The target is a bacterial helix-turn-helix domain-containing protein.

Target sequence: MQHRNVLAPRLLSQQEAAAYLGISYWTLRDLTFRGEVPHVKIGRRILVDRLDLDAYLDRAKIHHGP

Starting antibody Fv, numbered sequentially along each chain: VH: QVQLVESGGGVVQPGRSLRLSCASSGFTVSDYDIHWVRQPPGKGLEWVAFIREGTGNQYYSDSVKGRFTISRDNSKNTVYLQMNSLRAEDTALYYCARENFDEYDIPYLAYWGQGTLVTVSS VL: EIVLTQSPSSLSASVQDRVTITCRASQVVDSFLAWFQQKPGKAPKLLIYAADTLQSGVPSRFRGSGSGTDFTLTISSLQPEDFATYYCQQSYTSRFTFGGGTKVDIK

Predicted complex (target, then binder):
């Protein structure tokens, strides 16, 4: 018998991280390769910290203006 | 029962166009990344392009970007490679291949067609 | 671009020999490396993916090893059907590349 708190995971799979940004898996892989989005290795898994995705979004916003 | 069959190869002059087809059966083509890989006669394998499952994002090697277009027709379960501005160095056997992912999100090209030959000569 | 350098480019071996083929990546590719076998007139056949995972139906004499940049395909006891060309391939980014190939001939 098991009760679970529903916590949003901080570390996302690469597929999940791409979905979070609304981009393809391969676009995320390319961002990671270019050093624009950090990653975390736990064993064989490559994971992405949601906070780093949020920071990337903050940097990537385009503000049109004078 | 997974099968990919390439067609549309032939002999063409430089600067002309050709469209290759990758007819797929035994799976829904939009559920997988589908690649084109080419091999010039007597030479090694060279990745050309792929189309992403679902959304259909397209990725190209530098050698073909701007000249080749990969596309998908889900109603025919077929992926196409439109090859424009063909050059002698595009001469190759063209394979299509289906990509799978393992449990760690690591991709692999598990299924291949038998290829279709494209010859570009003056 | 991630360049894969295979060594040797060709080799000759006898049946039952142990054969070792190497693939060195110009940048870290973690475990995003596959090995293919290709016989004349045939499509490439996947042997190993994720650096060391044997594809279903591939004989256990084939073994992949390595991570990061240095990878090895080992055939523990070469059989007559193993005379072919072998390619490594990386899928670390959307820009896939193959090694130059290693031709394994009978001696």
């Amino acid at each position: 018998m098991q009760h679970r708190n529903v916590l949003a995971p901080r570390l996302l799979s690469q597929q999940e991280a791409a979905a979070y940004l609304g981009i393809s898996y391969w676009t995320l892989r390319d961002l990671t390769f270019r050093g624009e989005v950090p990653h975390v290795k736990i064993g064989r898994r490559i994971l992405v910290d949601r906070l780093d995705l949020d920071a990337y979004l903050d940097r990537a916003k385009i503000h049109h203006g004078p | 029962q997974v099968q990919l069959v390439e067609s549309g190869g032939g002999v063409v002059q430089p600067g002309r166009s050709l469209r290759l087809s990758c007819a797929s059966s035994g799976f829904t083509v939009s559920d997988y990344d589908i690649h084109w890989v080419r091999q010039p006669p007597g030479k090694g394998l060279e990745w050309v392009a792929f189309i992403r499952e679902g959304t259909g994002n397209q990725y190209y090697s530098d050698s073909v970007k701007g000249r080749f277009t990969i596309s998908r027709d889900n109603s025919k379960n077929t992926v196409y490679l439109q090859m424009n501005s063909l050059r002698a160095e595009d001469t190759a056997l063209y394979y299509c291949a289906r990509e799978n992912f393992d449990e760690y999100d690591i991709p692999y090209l598990a299924y291949w067609g038998q290829g279709t030959l494209v010859t570009v000569s003056s | 671009e991630i360049v894969l350098t295979q060594s040797p480019s060709s080799l000759s071996a006898s049946v039952q020999d142990r054969v070792t083929i190497t693939c060195r990546a110009s940048q870290v590719v973690d475990s995003f490396l596959a090995w293919f076998q290709q016989k004349p007139g045939k499509a490439p056949k996947l042997l190993i993916y994720a650096a060391d995972t044997l594809q279903s139906g591939v004989p256990s004499r084939f073994r992949g090893s390595g991570s990061g940049t240095d990878f090895t395909l080992t055939i523990s006891s070469l059989q007559p059907e193993d005379f072919a060309t072998y390619y490594c391939q990386q899928s670390y980014t959307s820009r896939f590349t193959f090694g130059g190939g290693t031709k394994v001939d009978i001696k």

All structures and binding effects here are computed, not measured.

Is light D30G expected to increase affinity over the starting design, our baseline? This CDR-L1 aspartate forms a salt bridge with target K41.

Result: No, a large decrease is expected. The variant has no reliable pose, but glycine cannot pair with lysine, so the missing charge probably matters.

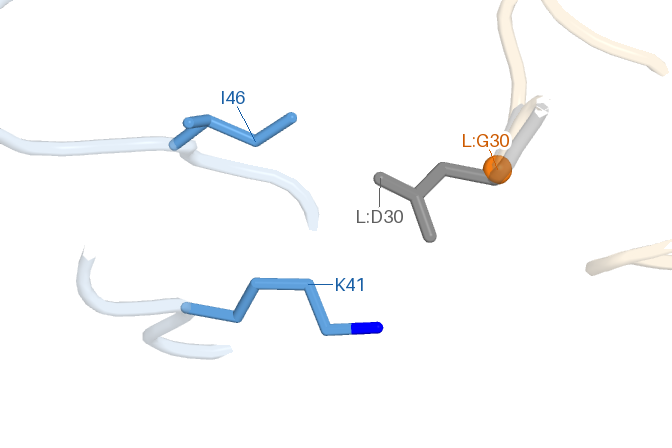
Light D30G, overlaid on the baseline pose near target K41 and I46, with the old side chain gray, the new orange and target residues blue. Only one of the repeated predictions is pictured each time, with dashes for its possible hydrogen bonds; the discussion ignores those that don't recur across predictions.

True or false: light D52V/S94G is predicted to bind less tightly than the baseline. D52 in CDR-L2 pairs with target R44, while S94 in CDR-L3 rests against target W26 and hydrogen-bonds to target D30.

Result: True, modelled binding is much weaker, and the pose is uncertain. Losing either the charge or the hydroxyl could be responsible.

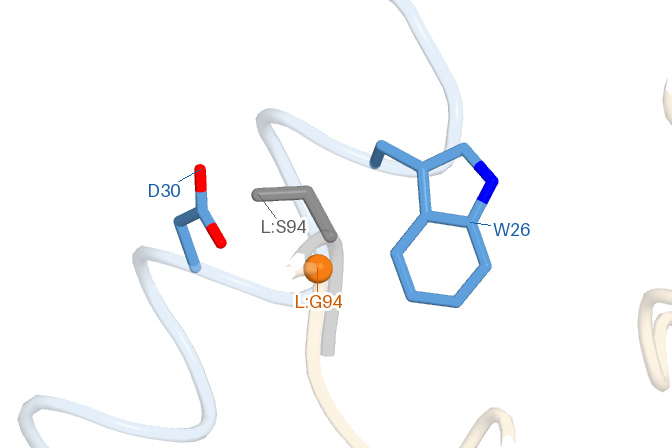
Light S94G with target W26 and D30.

Is predicted binding lower or higher after heavy D105W/light Y92G? D105 in CDR-H3 hydrogen-bonds to target Q15 and Y25. Y92 in CDR-L3 lies against target R29 and F33, its backbone bonding to R29.

Result: Much lower, with no dependable pose. Tryptophan may crowd a polar site, and glycine gives up a ring's worth of packing.

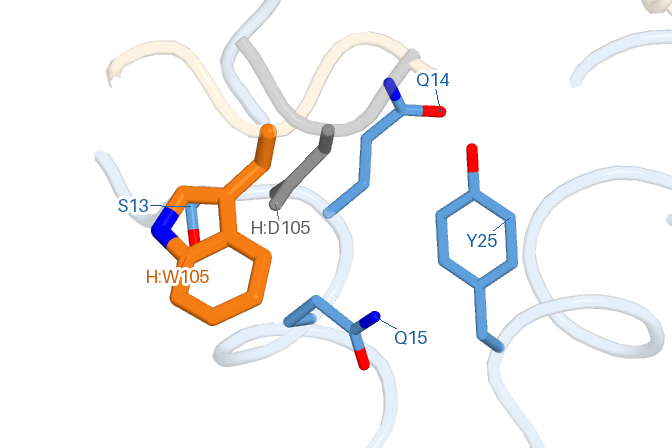
Heavy D105W with target S13, Q14, Q15 and Y25.

Would you expect heavy N57Q/D105Y to destabilise the complex? N57 in CDR-H2 only grazes target S24, and D105 bonds to target Q15 and Y25.

Result: Yes, the complex is likely destabilised, and its geometry is unresolved. A ring may again be a poor substitute for D105, though the longer glutamine could contribute.

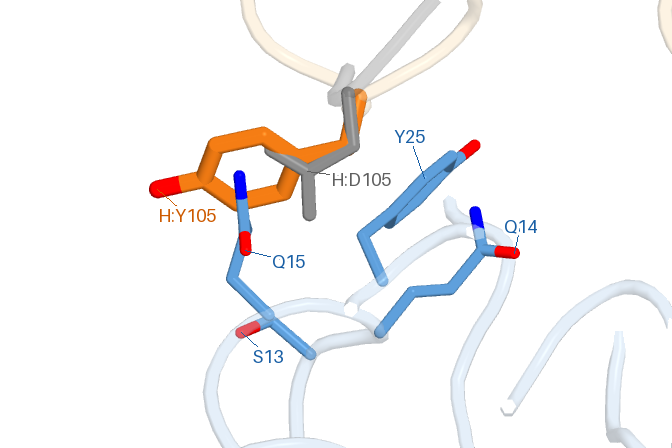
Heavy D105Y with target S13, Q14, Q15 and Y25.

Should heavy D33I/light T93L keep, gain or lose binding? D33 in CDR-H1 hydrogen-bonds to target W26, and T93 in CDR-L3 touches target F33.

Result: It is predicted to lose a great deal. No trustworthy pose emerges. Isoleucine's side chain cannot accept a hydrogen bond, but leucine's share of the loss is unknown.

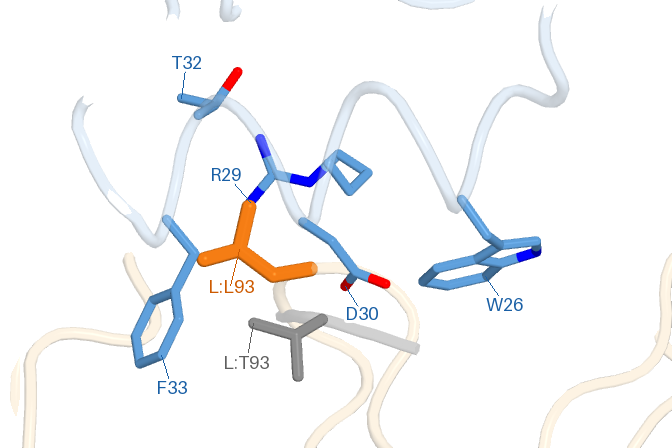
Light T93L, overlaid on the baseline pose near target W26, R29, D30, T32 and F33.

Is heavy Y104E/light D30Q expected to raise affinity? Y104 in CDR-H3 lies against target R44 and R45, and light D30 pairs with target K41.

Result: No, a large drop is expected, with the pose in doubt. Glutamate could suit the arginines, so neutralising light D30 may be the problem, consistent with the first step.

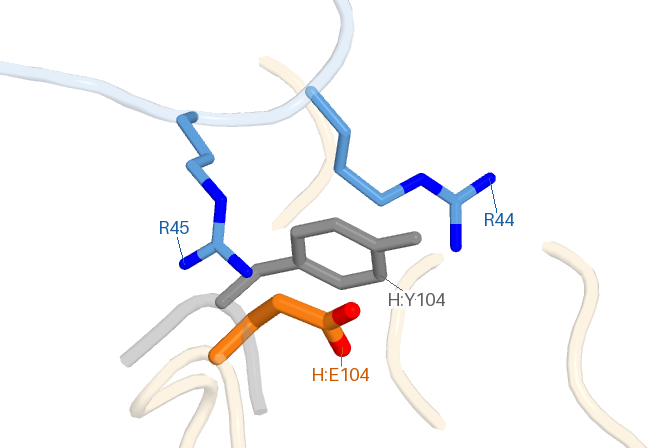
Heavy Y104E, overlaid on the baseline pose near target R44 and R45.

True or false: heavy E103Y is predicted to bind less tightly. This CDR-H3 glutamate hydrogen-bonds to target R45 through its backbone.

Result: True, computed binding weakens, and no clear pose is found. Tyrosine has the same backbone, so that contact does not explain the loss. Negative charge near the arginine may help.

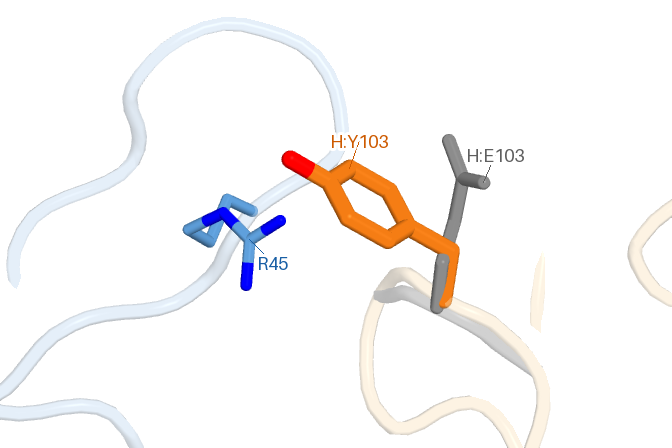
Heavy E103Y with target R45.

Is modelled binding lower or higher after heavy P107E/light A50I? P107 in CDR-H3 sits against target W26, while A50 in CDR-L2 just brushes target R44.

Result: Far lower, without a reliable pose. Proline restrains the loop and offers tryptophan a nonpolar face, which glutamate probably cannot match. Isoleucine's effect is not separable.

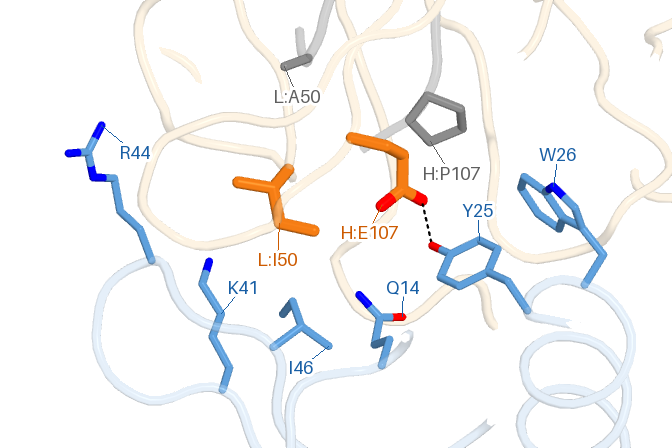
Heavy P107E and light A50I with target Q14, Y25, W26, K41, R44 and I46.

Would you expect heavy F101Y/D105F to destabilise the complex? F101 in CDR-H3 nestles against target Y25 and W26, and D105 bonds to target Q15 and Y25.

Result: Yes, strong destabilisation is predicted, and the pose is unsettled. Each aromatic at 105 has accompanied a loss, suggesting a preference for aspartate, although none was tested alone.

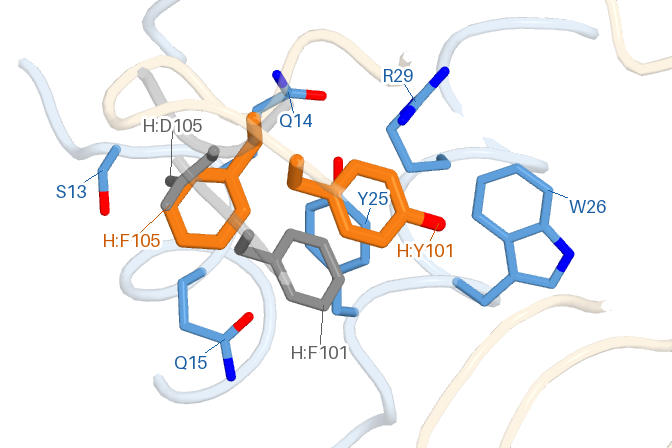
Heavy D105F and F101Y with target S13, Q14, Q15, Y25, W26 and R29.

Should heavy D33N/light S94T keep, gain or lose binding? Both original residues touch target W26, and S94 also hydrogen-bonds to target D30.

Result: A large loss is predicted, with no convincing pose. Both swaps are conservative, so even a lost charge or an added methyl may be too much around this tryptophan.

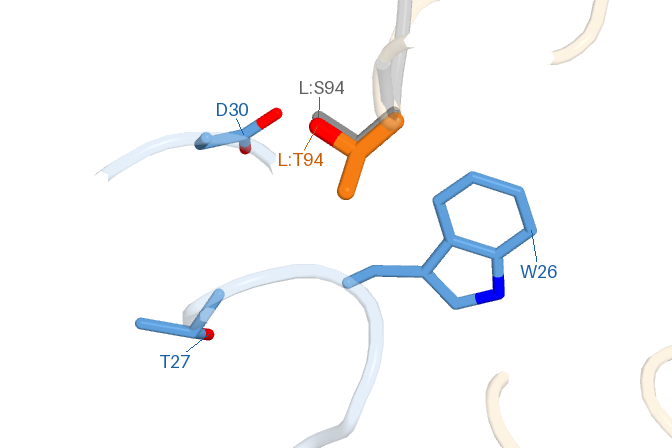
Light S94T, overlaid on the baseline pose near target W26, T27 and D30.

Is heavy F101L expected to increase affinity? The phenylalanine meets the rings of target Y25 and W26.

Result: No, a decrease is expected, and the binder's placement is uncertain. Leucine is also hydrophobic, so the flat ring's shape probably counts.

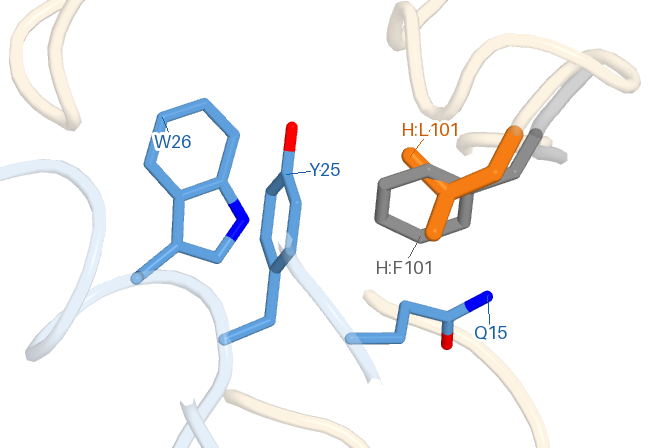
Heavy F101L with target Q15, Y25 and W26.

True or false: heavy P107Q is predicted to bind less tightly. The proline rests on target W26.

Result: True, and by a wide modelled margin, with no firm pose. This lone swap supports the idea that a flexible polar residue cannot replace the compact, rigid proline.

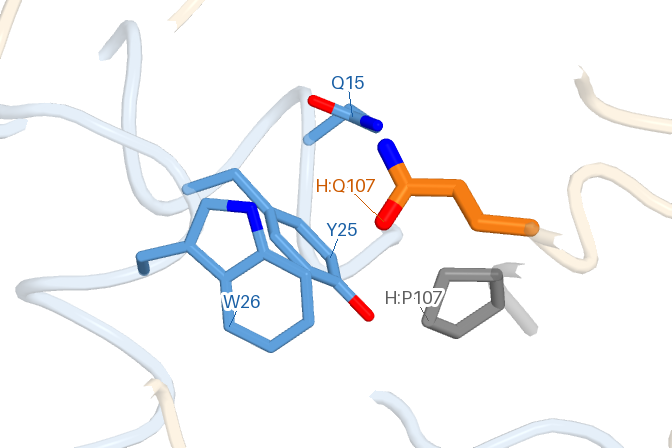
Heavy P107Q, overlaid on the baseline pose near target Q15, Y25 and W26.

Is predicted binding lower or higher after light A50T? The alanine hardly reaches target R44.

Result: Higher, and this becomes the baseline. T50 lies against R44 and hydrogen-bonds to it through the backbone, although heavy D33 loses its bond to target W26. Threonine probably fills spare room while remaining polar enough for arginine, unlike the isoleucine tried earlier in a pair.

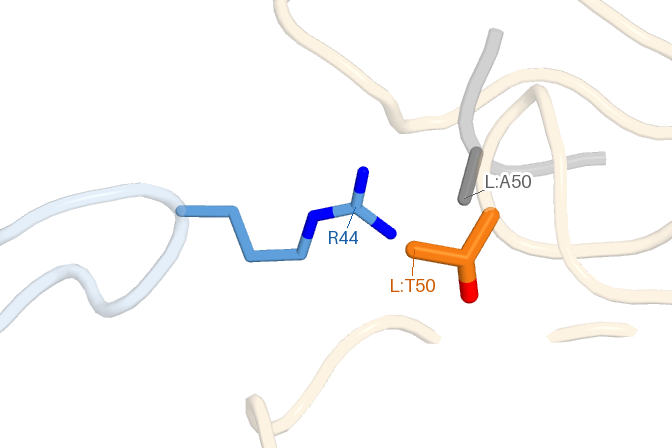
Light A50T with target R44.

Would you expect light Y92E to destabilise the complex? The tyrosine leans on target F33, and its backbone bonds to target R29.

Result: Yes, it is likely much less stable. E92 keeps both contacts and adds a salt bridge to R29. Elsewhere, heavy D33 regains target W26 and light I2 and Q27 meet target F33, but hydrogen bonds from heavy D105 to target Q14 and light T50 to target R44 disappear. The new charge pair apparently cannot make up for the ring and those bonds.

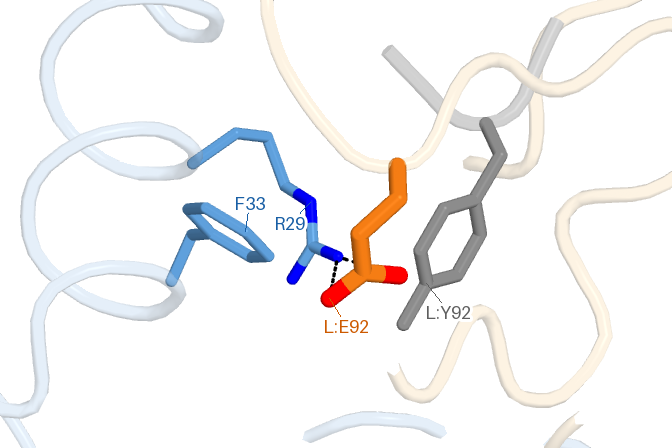
Light Y92E with target R29 and F33.

Should heavy F50W/Y104H keep, gain or lose binding? F50 in CDR-H2 touches target W26, and Y104 lies along target R44 and R45.

Result: It likely loses much of its predicted binding, and the pose is unreliable. Tryptophan may crowd W26, while histidine offers the arginines no negative charge. Either could be the cause.

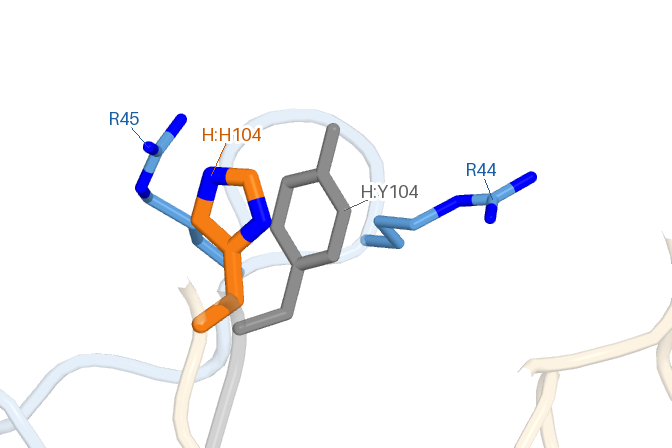
Heavy Y104H, overlaid on the baseline pose near target R44 and R45.

Is heavy N57D/light S31I expected to increase affinity? N57 skims target S24 and T27, and S31 in CDR-L1 skims target R44.

Result: Yes, an increase is expected, and both swaps join the baseline. D57 hydrogen-bonds to S24, and I31 presses against R44. Heavy R52 now meets target Y25, while light T50 loses its R44 contacts. A stronger hydrogen-bond acceptor and a larger nonpolar surface may each firm up a marginal contact.

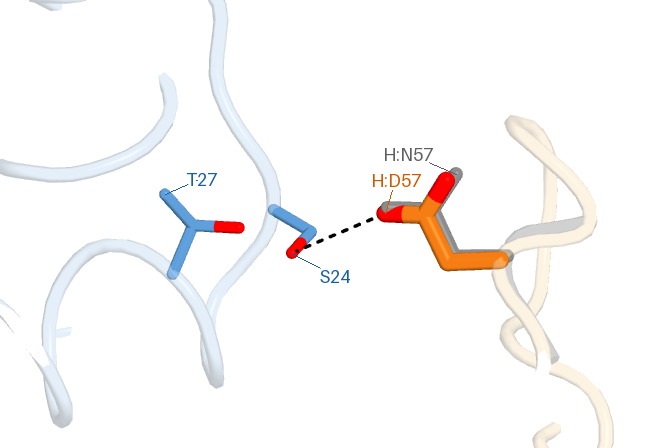
Heavy N57D with target S24 and T27.

True or false: heavy R52T/Y104D is predicted to bind less tightly. R52 in CDR-H2 touches target S24 and Y25, and Y104 touches target R44 and R45.

Result: False, modelled binding is tighter, and both swaps are kept. T52 retains S24, and D104 still lies against both arginines. New hydrogen bonds link heavy D57 to target T27, and heavy D33 and E99 to target W26. The smaller threonine may let its neighbours settle, and aspartate may complement the arginines, though no salt bridge appears. Neither swap earns the credit alone, but the earlier Y104E loss may well have come from its partner.

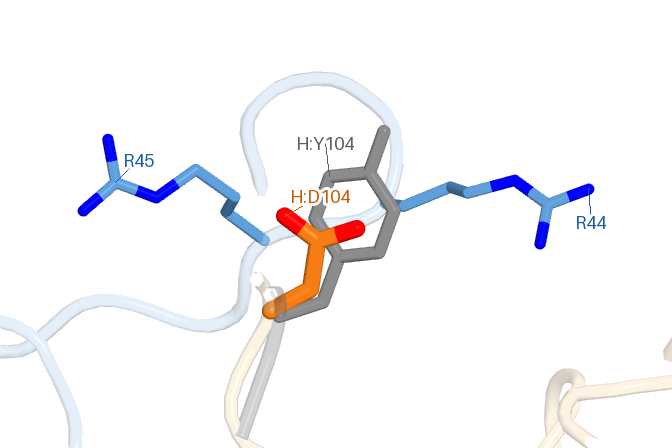
Heavy Y104D with target R44 and R45.

Is predicted binding lower or higher after heavy Y59I/light T93Y? Y59 in CDR-H2 rests on target W26 and hydrogen-bonds to target D30, while T93 touches target F33.

Result: Neither; it is essentially the same, so the baseline stands. I59 makes no lasting contact, Y93 stays against F33, and light Y92 gains packing with target R29. A loss on one chain may offset a gain on the other.

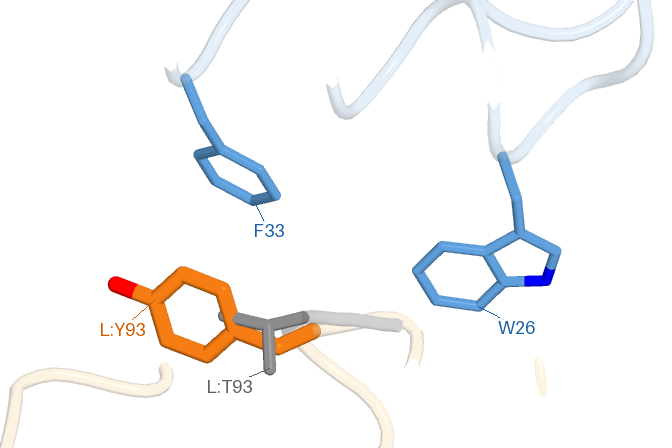
Light T93Y with target W26 and F33.

The best design carries heavy R52T/N57D/Y104D and light S31I/A50T. It has a confidently modelled interface and is predicted to bind far better than the start.

Final sequence: VH: QVQLVESGGGVVQPGRSLRLSCASSGFTVSDYDIHWVRQPPGKGLEWVAFITEGTGDQYYSDSVKGRFTISRDNSKNTVYLQMNSLRAEDTALYYCARENFDEDDIPYLAYWGQGTLVTVSS VL: EIVLTQSPSSLSASVQDRVTITCRASQVVDIFLAWFQQKPGKAPKLLIYTADTLQSGVPSRFRGSGSGTDFTLTISSLQPEDFATYYCQQSYTSRFTFGGGTKVDIK

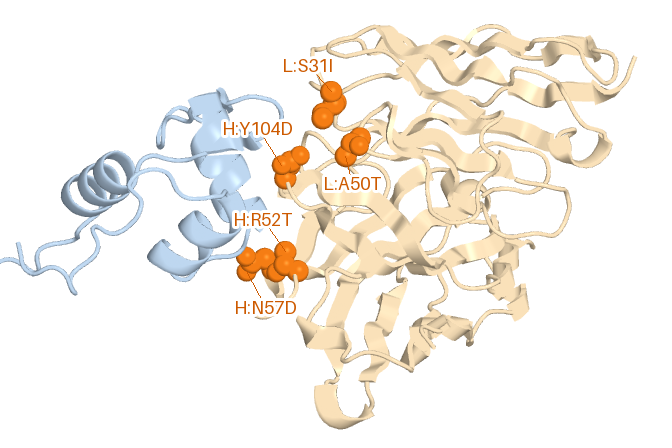
The final complex, with the target pale blue, the binder pale orange and side chains that differ from the start as orange spheres.

The predictions favor surrounding target Y25 and W26 with rings, especially heavy F101 and P107, supported at W26 by heavy F50 and light F96 and by hydrogen bonds from heavy D33 and E99. They also favor the aromatic light Y92 against target F33, and a small serine at light 94 beside W26.

At the target's basic patch, they favor acids: light D30 for K41, light D52 for R44, and heavy E103 and D104 near R44 and R45. Light T50 and I31 add contact with R44, both touching it in the final model. Short acids also suit the polar sites, with heavy D105 at target S13, Q14 and Q15, and heavy D57 at target S24 and T27 alongside the small heavy T52. Several of these preferences rest on paired swaps or modelled contacts alone.

The predictions argue against removing light D30's charge, placing aromatics at heavy 103 or 105, replacing heavy P107 with a flexible polar residue, or giving up the rings at heavy 101 and light 92, even for a salt bridge.